Mutating a nanobody against a Nibrella lipocalin

The target is a lipocalin family protein from Nibrella: MVTGSWQITTITASPAVTTSLGDVTDVISIYQQVVSPTCIAETQLTFSAAKRATRLSPTSCSSADKVFSWKGGTWTVKRNELVLTIDNDQPGKYFGTLTYTDVSVDGNTMTWKNRIDAGDFDNKPHVFTIKLTRIR

The starting nanobody, numbered sequentially and not by an antibody scheme: QVQLQESGGGLVQAGGSLRLSCAASAAIFSLFTMGWYRQAPGKERAAAAAATPGGRITAADSVKGRFTISRDNAKNTVYLQMNSLKPEDTAVYYCAARFRIPGDIEYWGQGTQVTVSS

Here is the predicted structure of the unmutated complex.
Amino acid sequence: MVTGSWQITTITASPAVTTSLGDVTDVISIYQQVVSPTCIAETQLTFSAAKRATRLSPTSCSSADKVFSWKGGTWTVKRNELVLTIDNDQPGKYFGTLTYTDVSVDGNTMTWKNRIDAGDFDNKPHVFTIKLTRIR
Amino acid sequence: QVQLQESGGGLVQAGGSLRLSCAASAAIFSLFTMGWYRQAPGKERAAAAAATPGGRITAADSVKGRFTISRDNAKNTVYLQMNSLKPEDTAVYYCAARFRIPGDIEYWGQGTQVTVSS
């Protein structure tokens, strides 16, 4: 069911992250200060039946406005855990494994979570929930 | 669109010190891990040190004890204090900002040259 093409619609933090800009629950509102809202909303993530993961960014994204630094990789899902293994094909770019938990697909909606341990922000653990909408 | 702006590079004799600075927007500093990477001629870019918004520090073994990363959230600036410099530290040093939510978002500065003469 993860197979298809998707766009990100929301990213929310729980509990809110305390930052110099105030308490943040809506992460998209911060990204709009860094990355064009069109670049975020129109970036397509594709998970193929052949277990390839790809990113298509709109032409409105500059080379500096990437929502995802990687171009491609492989994906698997086991026990509601999505694992992306990013190709080592770009010098100086990230490669390795990205893991998302609590992966759920309900028709045209997918959600995943990133759990961030205490110490990265405000000495509290946070869960970031990413909601995606199917486009194909 | 916000750019990362590095400064502080230059020519220094072996055993000397330099401090690199990288300024970024408040939005980047609010959520992004700031780091320093370096690329020597003919080599791949490699991580040197990083600091999370909450102050967690990592550093590569090759620079531990000599390089210190620090982060001033009030000034939205990250610093790399480089001491006991060696000719092997000669490289272009890049400031980077990274955030792994939702995927892996990264921004890179243009780089600043550090040249260590013997």

All structures and outcomes here come from computation, and none from experiment.

Round 1 tests P102V in CDR3. The proline sits among target I8, I11, Y31, F68 and I130, with a backbone hydrogen bond to target Y100. The mutant underperforms the starting design in silico and is dropped. Valine trades target F68 for W112, and its backbone bond moves to target Y31, which binder I101 stops bonding to. Removing the rigid ring may unsettle the loop in this setting.

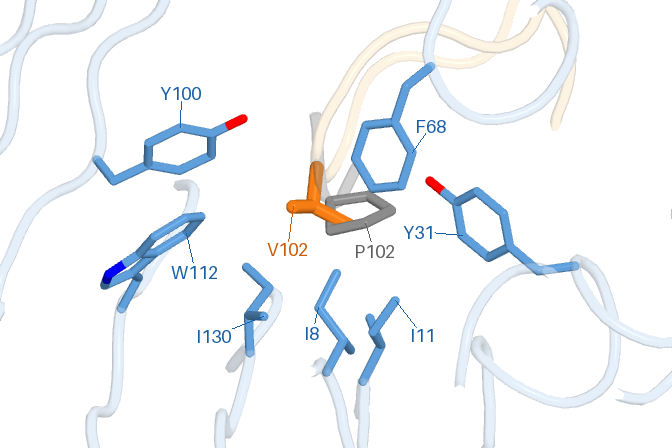
P102V near target I8, I11, Y31 and W112, with the old side chain gray, the new one orange and target residues blue. Dashes in these pictures mark polar contacts in a single prediction; the text follows the consensus of the predictions, so the two can differ.

Round 2 makes I105L in CDR3, where isoleucine lies against target Y31 and V67. The result is a predicted loss. Leucine touches target K66 instead, suggesting that in this version of the loop it fails to settle into the hydrophobic patch.

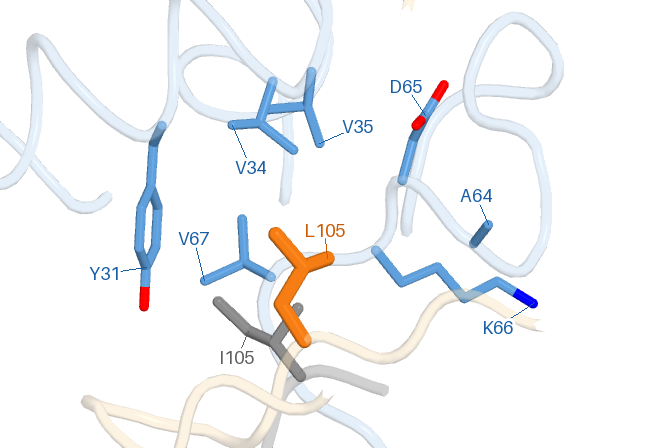
I105L with target Y31, K66 and V67.

Round 3 combines P102V, G103L and Y107F in CDR3. The proline occupies its hydrophobic cluster, the glycine only grazes target F68 and Y100, and the tyrosine rests on target V34 and A64. The calculation favors the trio, which becomes the best design so far. V102 reaches target W112, L103 meets target I8, T43, R55 and F68, and F107 lies on target V34 and V67. Since P102V alone was disfavored, the gain appears to need one or both partners, plausibly because leucine fills space that glycine left empty.

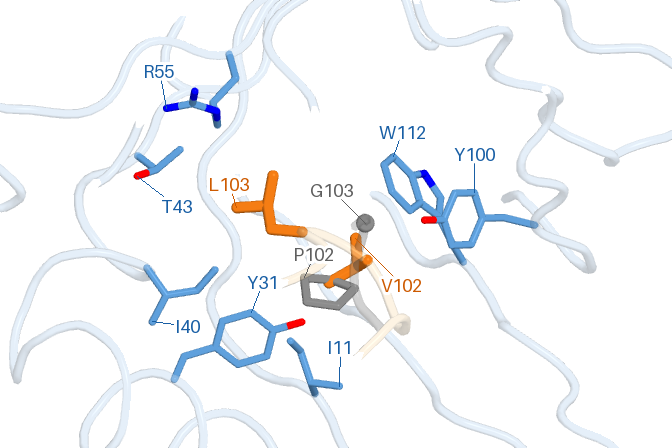
P102V and G103L with target I11, T43, R55 and W112.

Round 4 tries F32L in CDR1, where the phenylalanine only brushes target V34. It underperforms the best design so far. Leucine makes no lasting target contact, so direct interactions explain little; the ring may help support the binder's own loops.

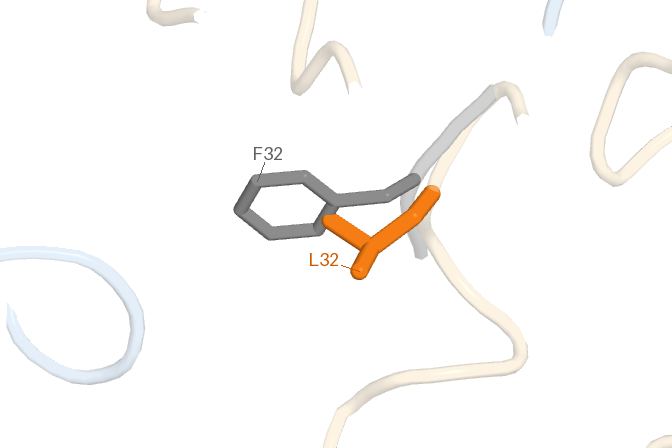
F32L, with the old binder laid onto the new pose and no target residue close enough to draw.

Round 5 pairs F99W with L103S in CDR3. F99 lies among target V27, I30, Y31 and F121, while L103 contacts target I8, T43, R55 and F68. A large predicted loss follows. Tryptophan keeps only target V27 and Y31, and serine touches just target W70. An oversized ring and a small polar group in a largely hydrophobic pocket could each be costly.

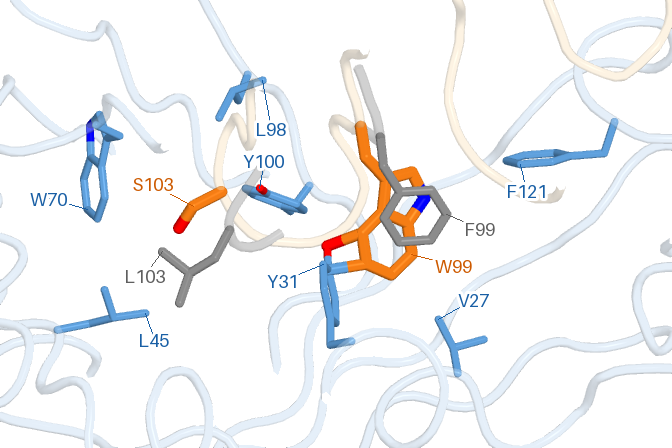
F99W and L103S with target V27, Y31, W70 and F121.

Round 6 makes I28T in CDR1, where isoleucine touches target V34, and L103G, which removes the leucine beside target I8 and F68. The pair is strongly disfavored. Threonine shifts to target I30, glycine hardly reaches anything, and binder E106 loses its backbone bond to target V67. Emptying the pocket probably loosens the neighboring stretch of CDR3, although I28T may share the cost.

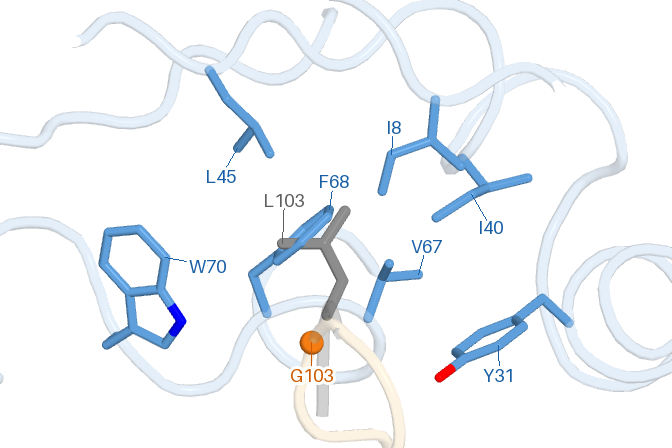
L103G with target I8, Y31, V67 and F68.

Round 7 tests G55R in CDR2, at a glycine that just skims target G119. The prediction is essentially unchanged, and the mutation is not kept. Arginine makes the same marginal contact, so its charge apparently finds no partner.

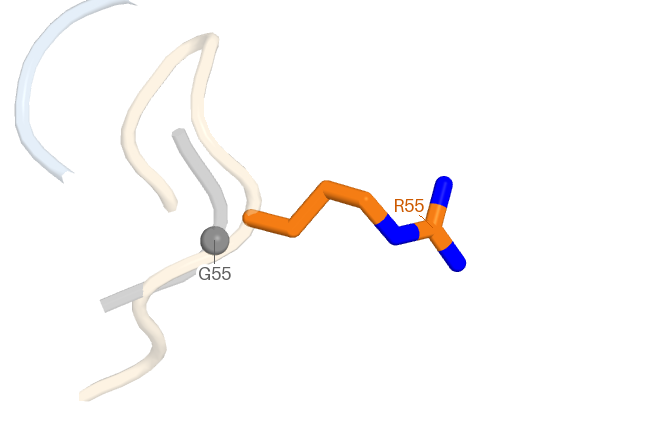
G55R, with no target residue near enough to show.

Round 8 combines G55S, at that same glycine, with I101L in CDR3. The isoleucine contacts target F121 and F128, and its backbone bonds to target Y100 and N114. This design underperforms in silico. Serine has no stable contact, while leucine lies against target I11, Y31 and F128 and gives up target F121 and the N114 bond. The altered branching may displace the backbone.

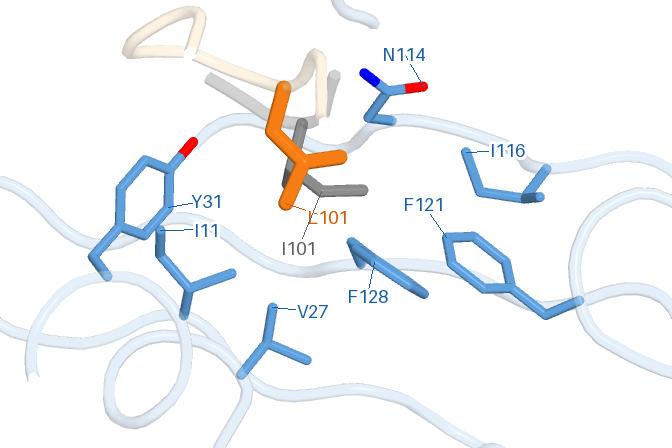
I101L with target I11, Y31, N114, F121 and F128.

Round 9 makes V102I and L103I. The valine touches target I8, I11, W112 and I130, and the leucine target I8, T43, R55 and F68. The calculation disfavors the pair. Both isoleucines form new backbone hydrogen bonds, but I102 trades target I11 for Y100, and I103 trades target T43 and R55 for I40. Binder F99, I101 and I105 also lose some packing, suggesting that shape matters here even when hydrophobicity is preserved.

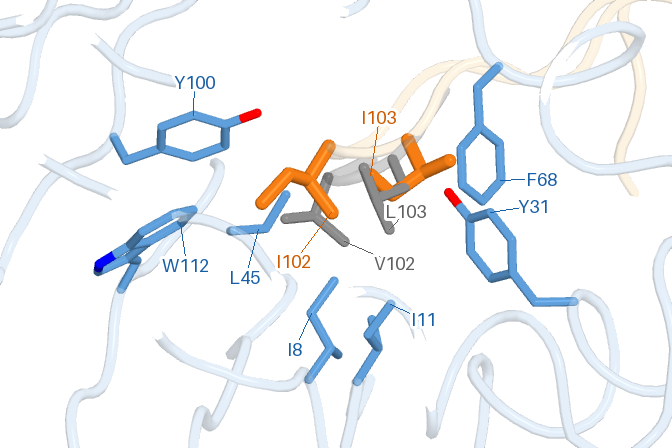
V102I and L103I with target I8, I11, F68 and W112.

Round 10 changes all three CDRs with L31M, P53S and I105V. L31 touches target T19 and I30, P53 target F121, and I105 target Y31, V34, V67 and F68. The outcome is about even, so the round 3 design stays. Methionine reaches target V17, V24, F121 and F128, serine bonds to the backbone of target D120 and F121, and valine keeps most of the isoleucine's patch. These mutations may each be tolerated, or their effects may cancel.

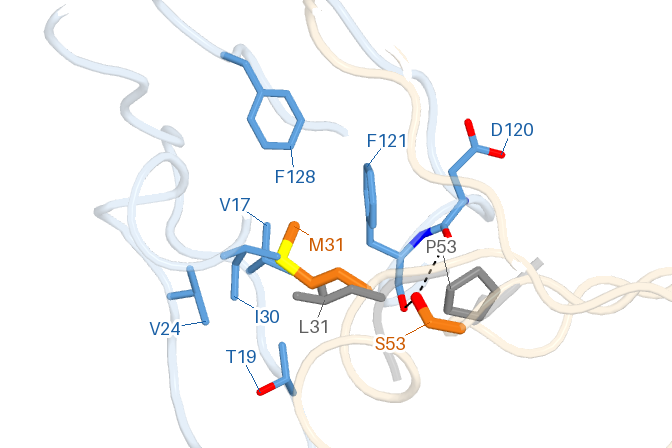
L31M and P53S with target V17, I30, D120 and F121.

Round 11 brings P53T, R98K and I101A. The proline rests on target F121, the CDR3 arginine grazes target Y94, and the isoleucine contacts target F121 and F128. Together they give a predicted loss. Threonine retains target F121, lysine finds no steady partner, and alanine touches target Y31 and F128 but loses F121 and the backbone bond to target Y100. Shrinking side chain 101 is a plausible cause, though it is not tested alone.

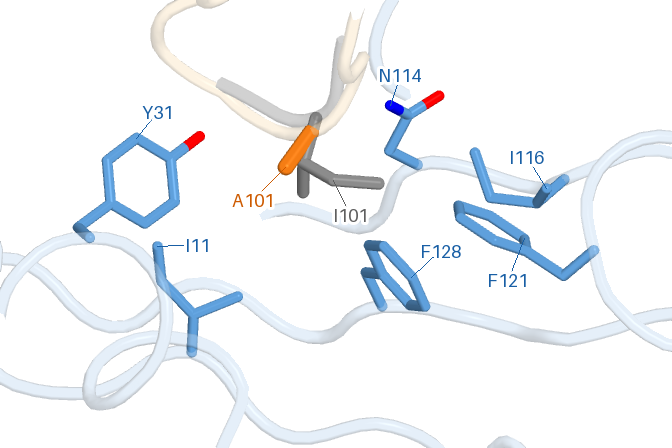
I101A with target Y31, N114, F121 and F128.

Round 12 pairs I105L with E106V. The isoleucine lies on target Y31, V34, V67 and F68; the glutamate touches target S69 and K93 and bonds to the backbone of target V67 and Y94. The pair outperforms the best design so far in silico and is carried forward. Leucine now fits against target Y31, V35, V67 and F68, and valine keeps only the backbone bond to target V67. I105L was disfavored in round 2, so its effect seems to depend on its neighbors, whether V106 or the round 3 mutations.

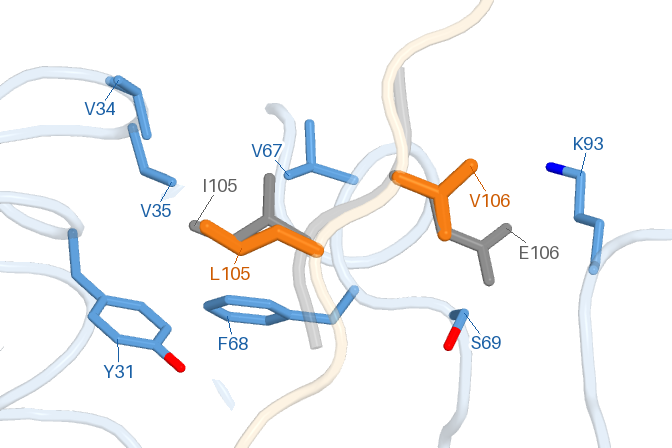
I105L and E106V with target Y31, V35, V67, F68 and K93.

Round 13 reverses a charge with R98E, where the arginine now bonds to the backbone of target G92. The calculation finds little difference, and arginine stays. Glutamate makes no persistent target contact, so neither that bond nor the positive charge appears essential.

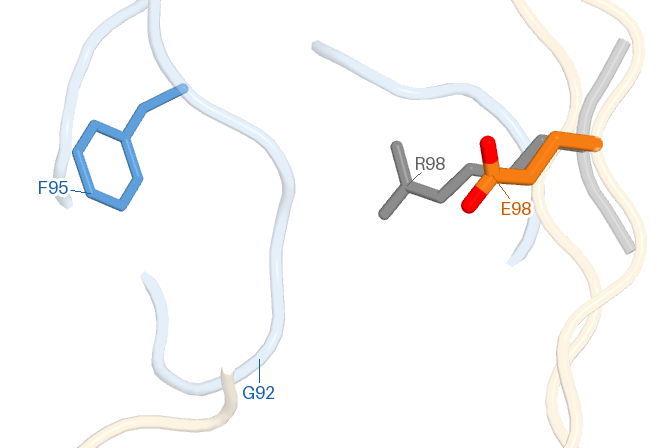
R98E with target G92 and F95.

Round 14 tries S30T in CDR1 with L105F. The serine touches target T19, and the leucine target Y31, V35, V67 and F68. The design underperforms in silico. Threonine adds target L21, while phenylalanine gains target I40 but loses V35 and F68. The flat ring may suit this patch less well than an aliphatic chain, though S30T could contribute.

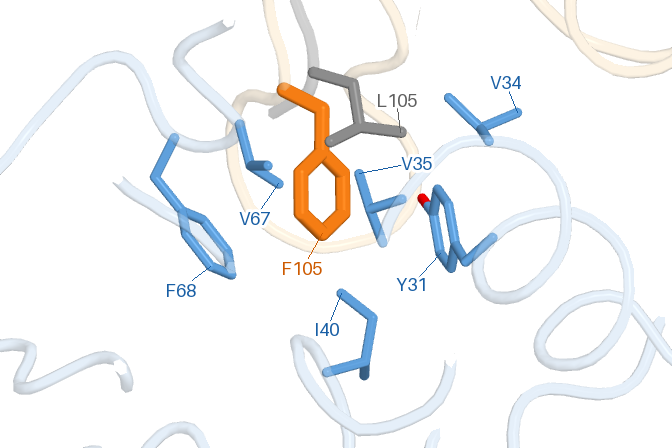
L105F with target Y31, V35, I40, V67 and F68.

Round 15 combines L31R, P53S and F99L. L31 lies among target V17, T19, V24, I30 and F121, P53 on target F121, and F99 against target V27, Y31 and F121. The predicted loss is large. Arginine keeps only target T19 and I30, and L99 loses target V27. Serine bonds to target D120 and F121, but binder T52, G54 and R56 lose hydrogen bonds to that loop. P53S was part of a neutral result in round 10, so likelier causes are the charge in a hydrophobic patch and the smaller side chain at 99.

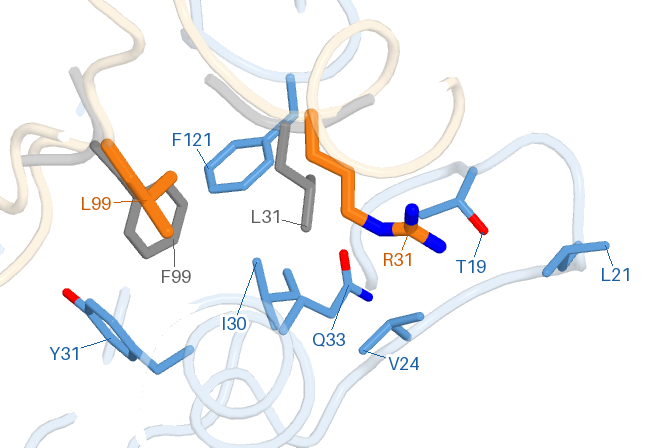
L31R and F99L with target T19, V24, I30, Y31 and F121.

Round 16 makes A27V in CDR1, where alanine only brushes target L21, Q33 and V34. This gives a predicted gain and is kept. The valine settles against target I30 and V34, probably covering a hydrophobic helix face that alanine was too short to reach well.

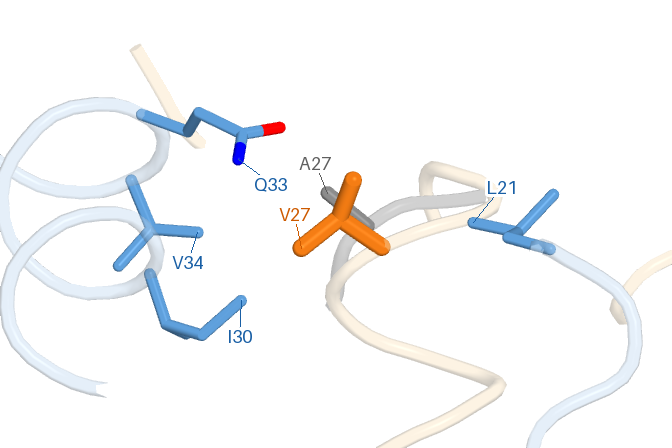
A27V with target L21, I30, Q33 and V34.

The overall best design carries A27V, P102V, G103L, I105L, E106V and Y107F. It far outperforms the start in silico, and its interface is predicted with confidence: QVQLQESGGGLVQAGGSLRLSCAASAVIFSLFTMGWYRQAPGKERAAAAAATPGGRITAADSVKGRFTISRDNAKNTVYLQMNSLKPEDTAVYYCAARFRIVLDLVFWGQGTQVTVSS

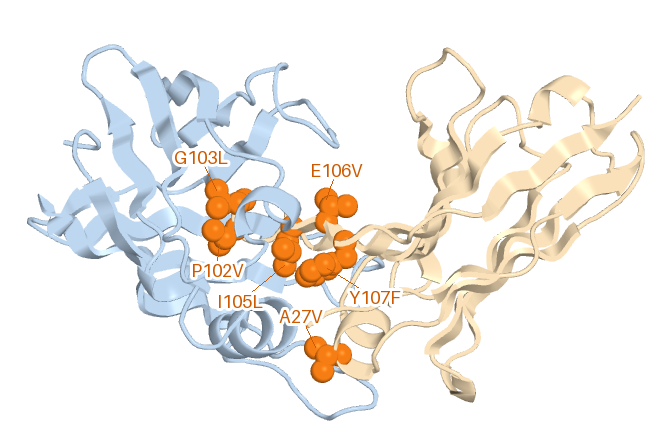
The whole final complex, with the target pale blue, the binder pale orange and side chains that differ from the start as orange spheres.

Against this target, the predictions favor a hydrophobic CDR3 with closely fitted shapes. They prefer F99 against target V27, I30, Y31 and F121; I101 by target F121 and F128; and V102 with L103 in the pocket lined by target I8, I11, L45, F68 and W70. L105, V106 and F107 follow the surface around target V67, though these residues, like V102 and L103, were favored only in combinations. In CDR1, valine at 27 and a nonpolar chain at 31 suit the surface around target I30.

The favored models also keep polar anchors: binder D104 bonds to target S69, and binder T52, G54 and R56 hold the target loop from A118 to F121, including a salt bridge from R56 to target D120. Binder positions 55 and 98 tolerate the charge changes tried. The predictions argue against replacing binder F32 with leucine and, on the evidence of combined mutations, against shrinking 101 or 103, changing their branching, resizing F99, or placing a charge at 31 or an aromatic ring at 105.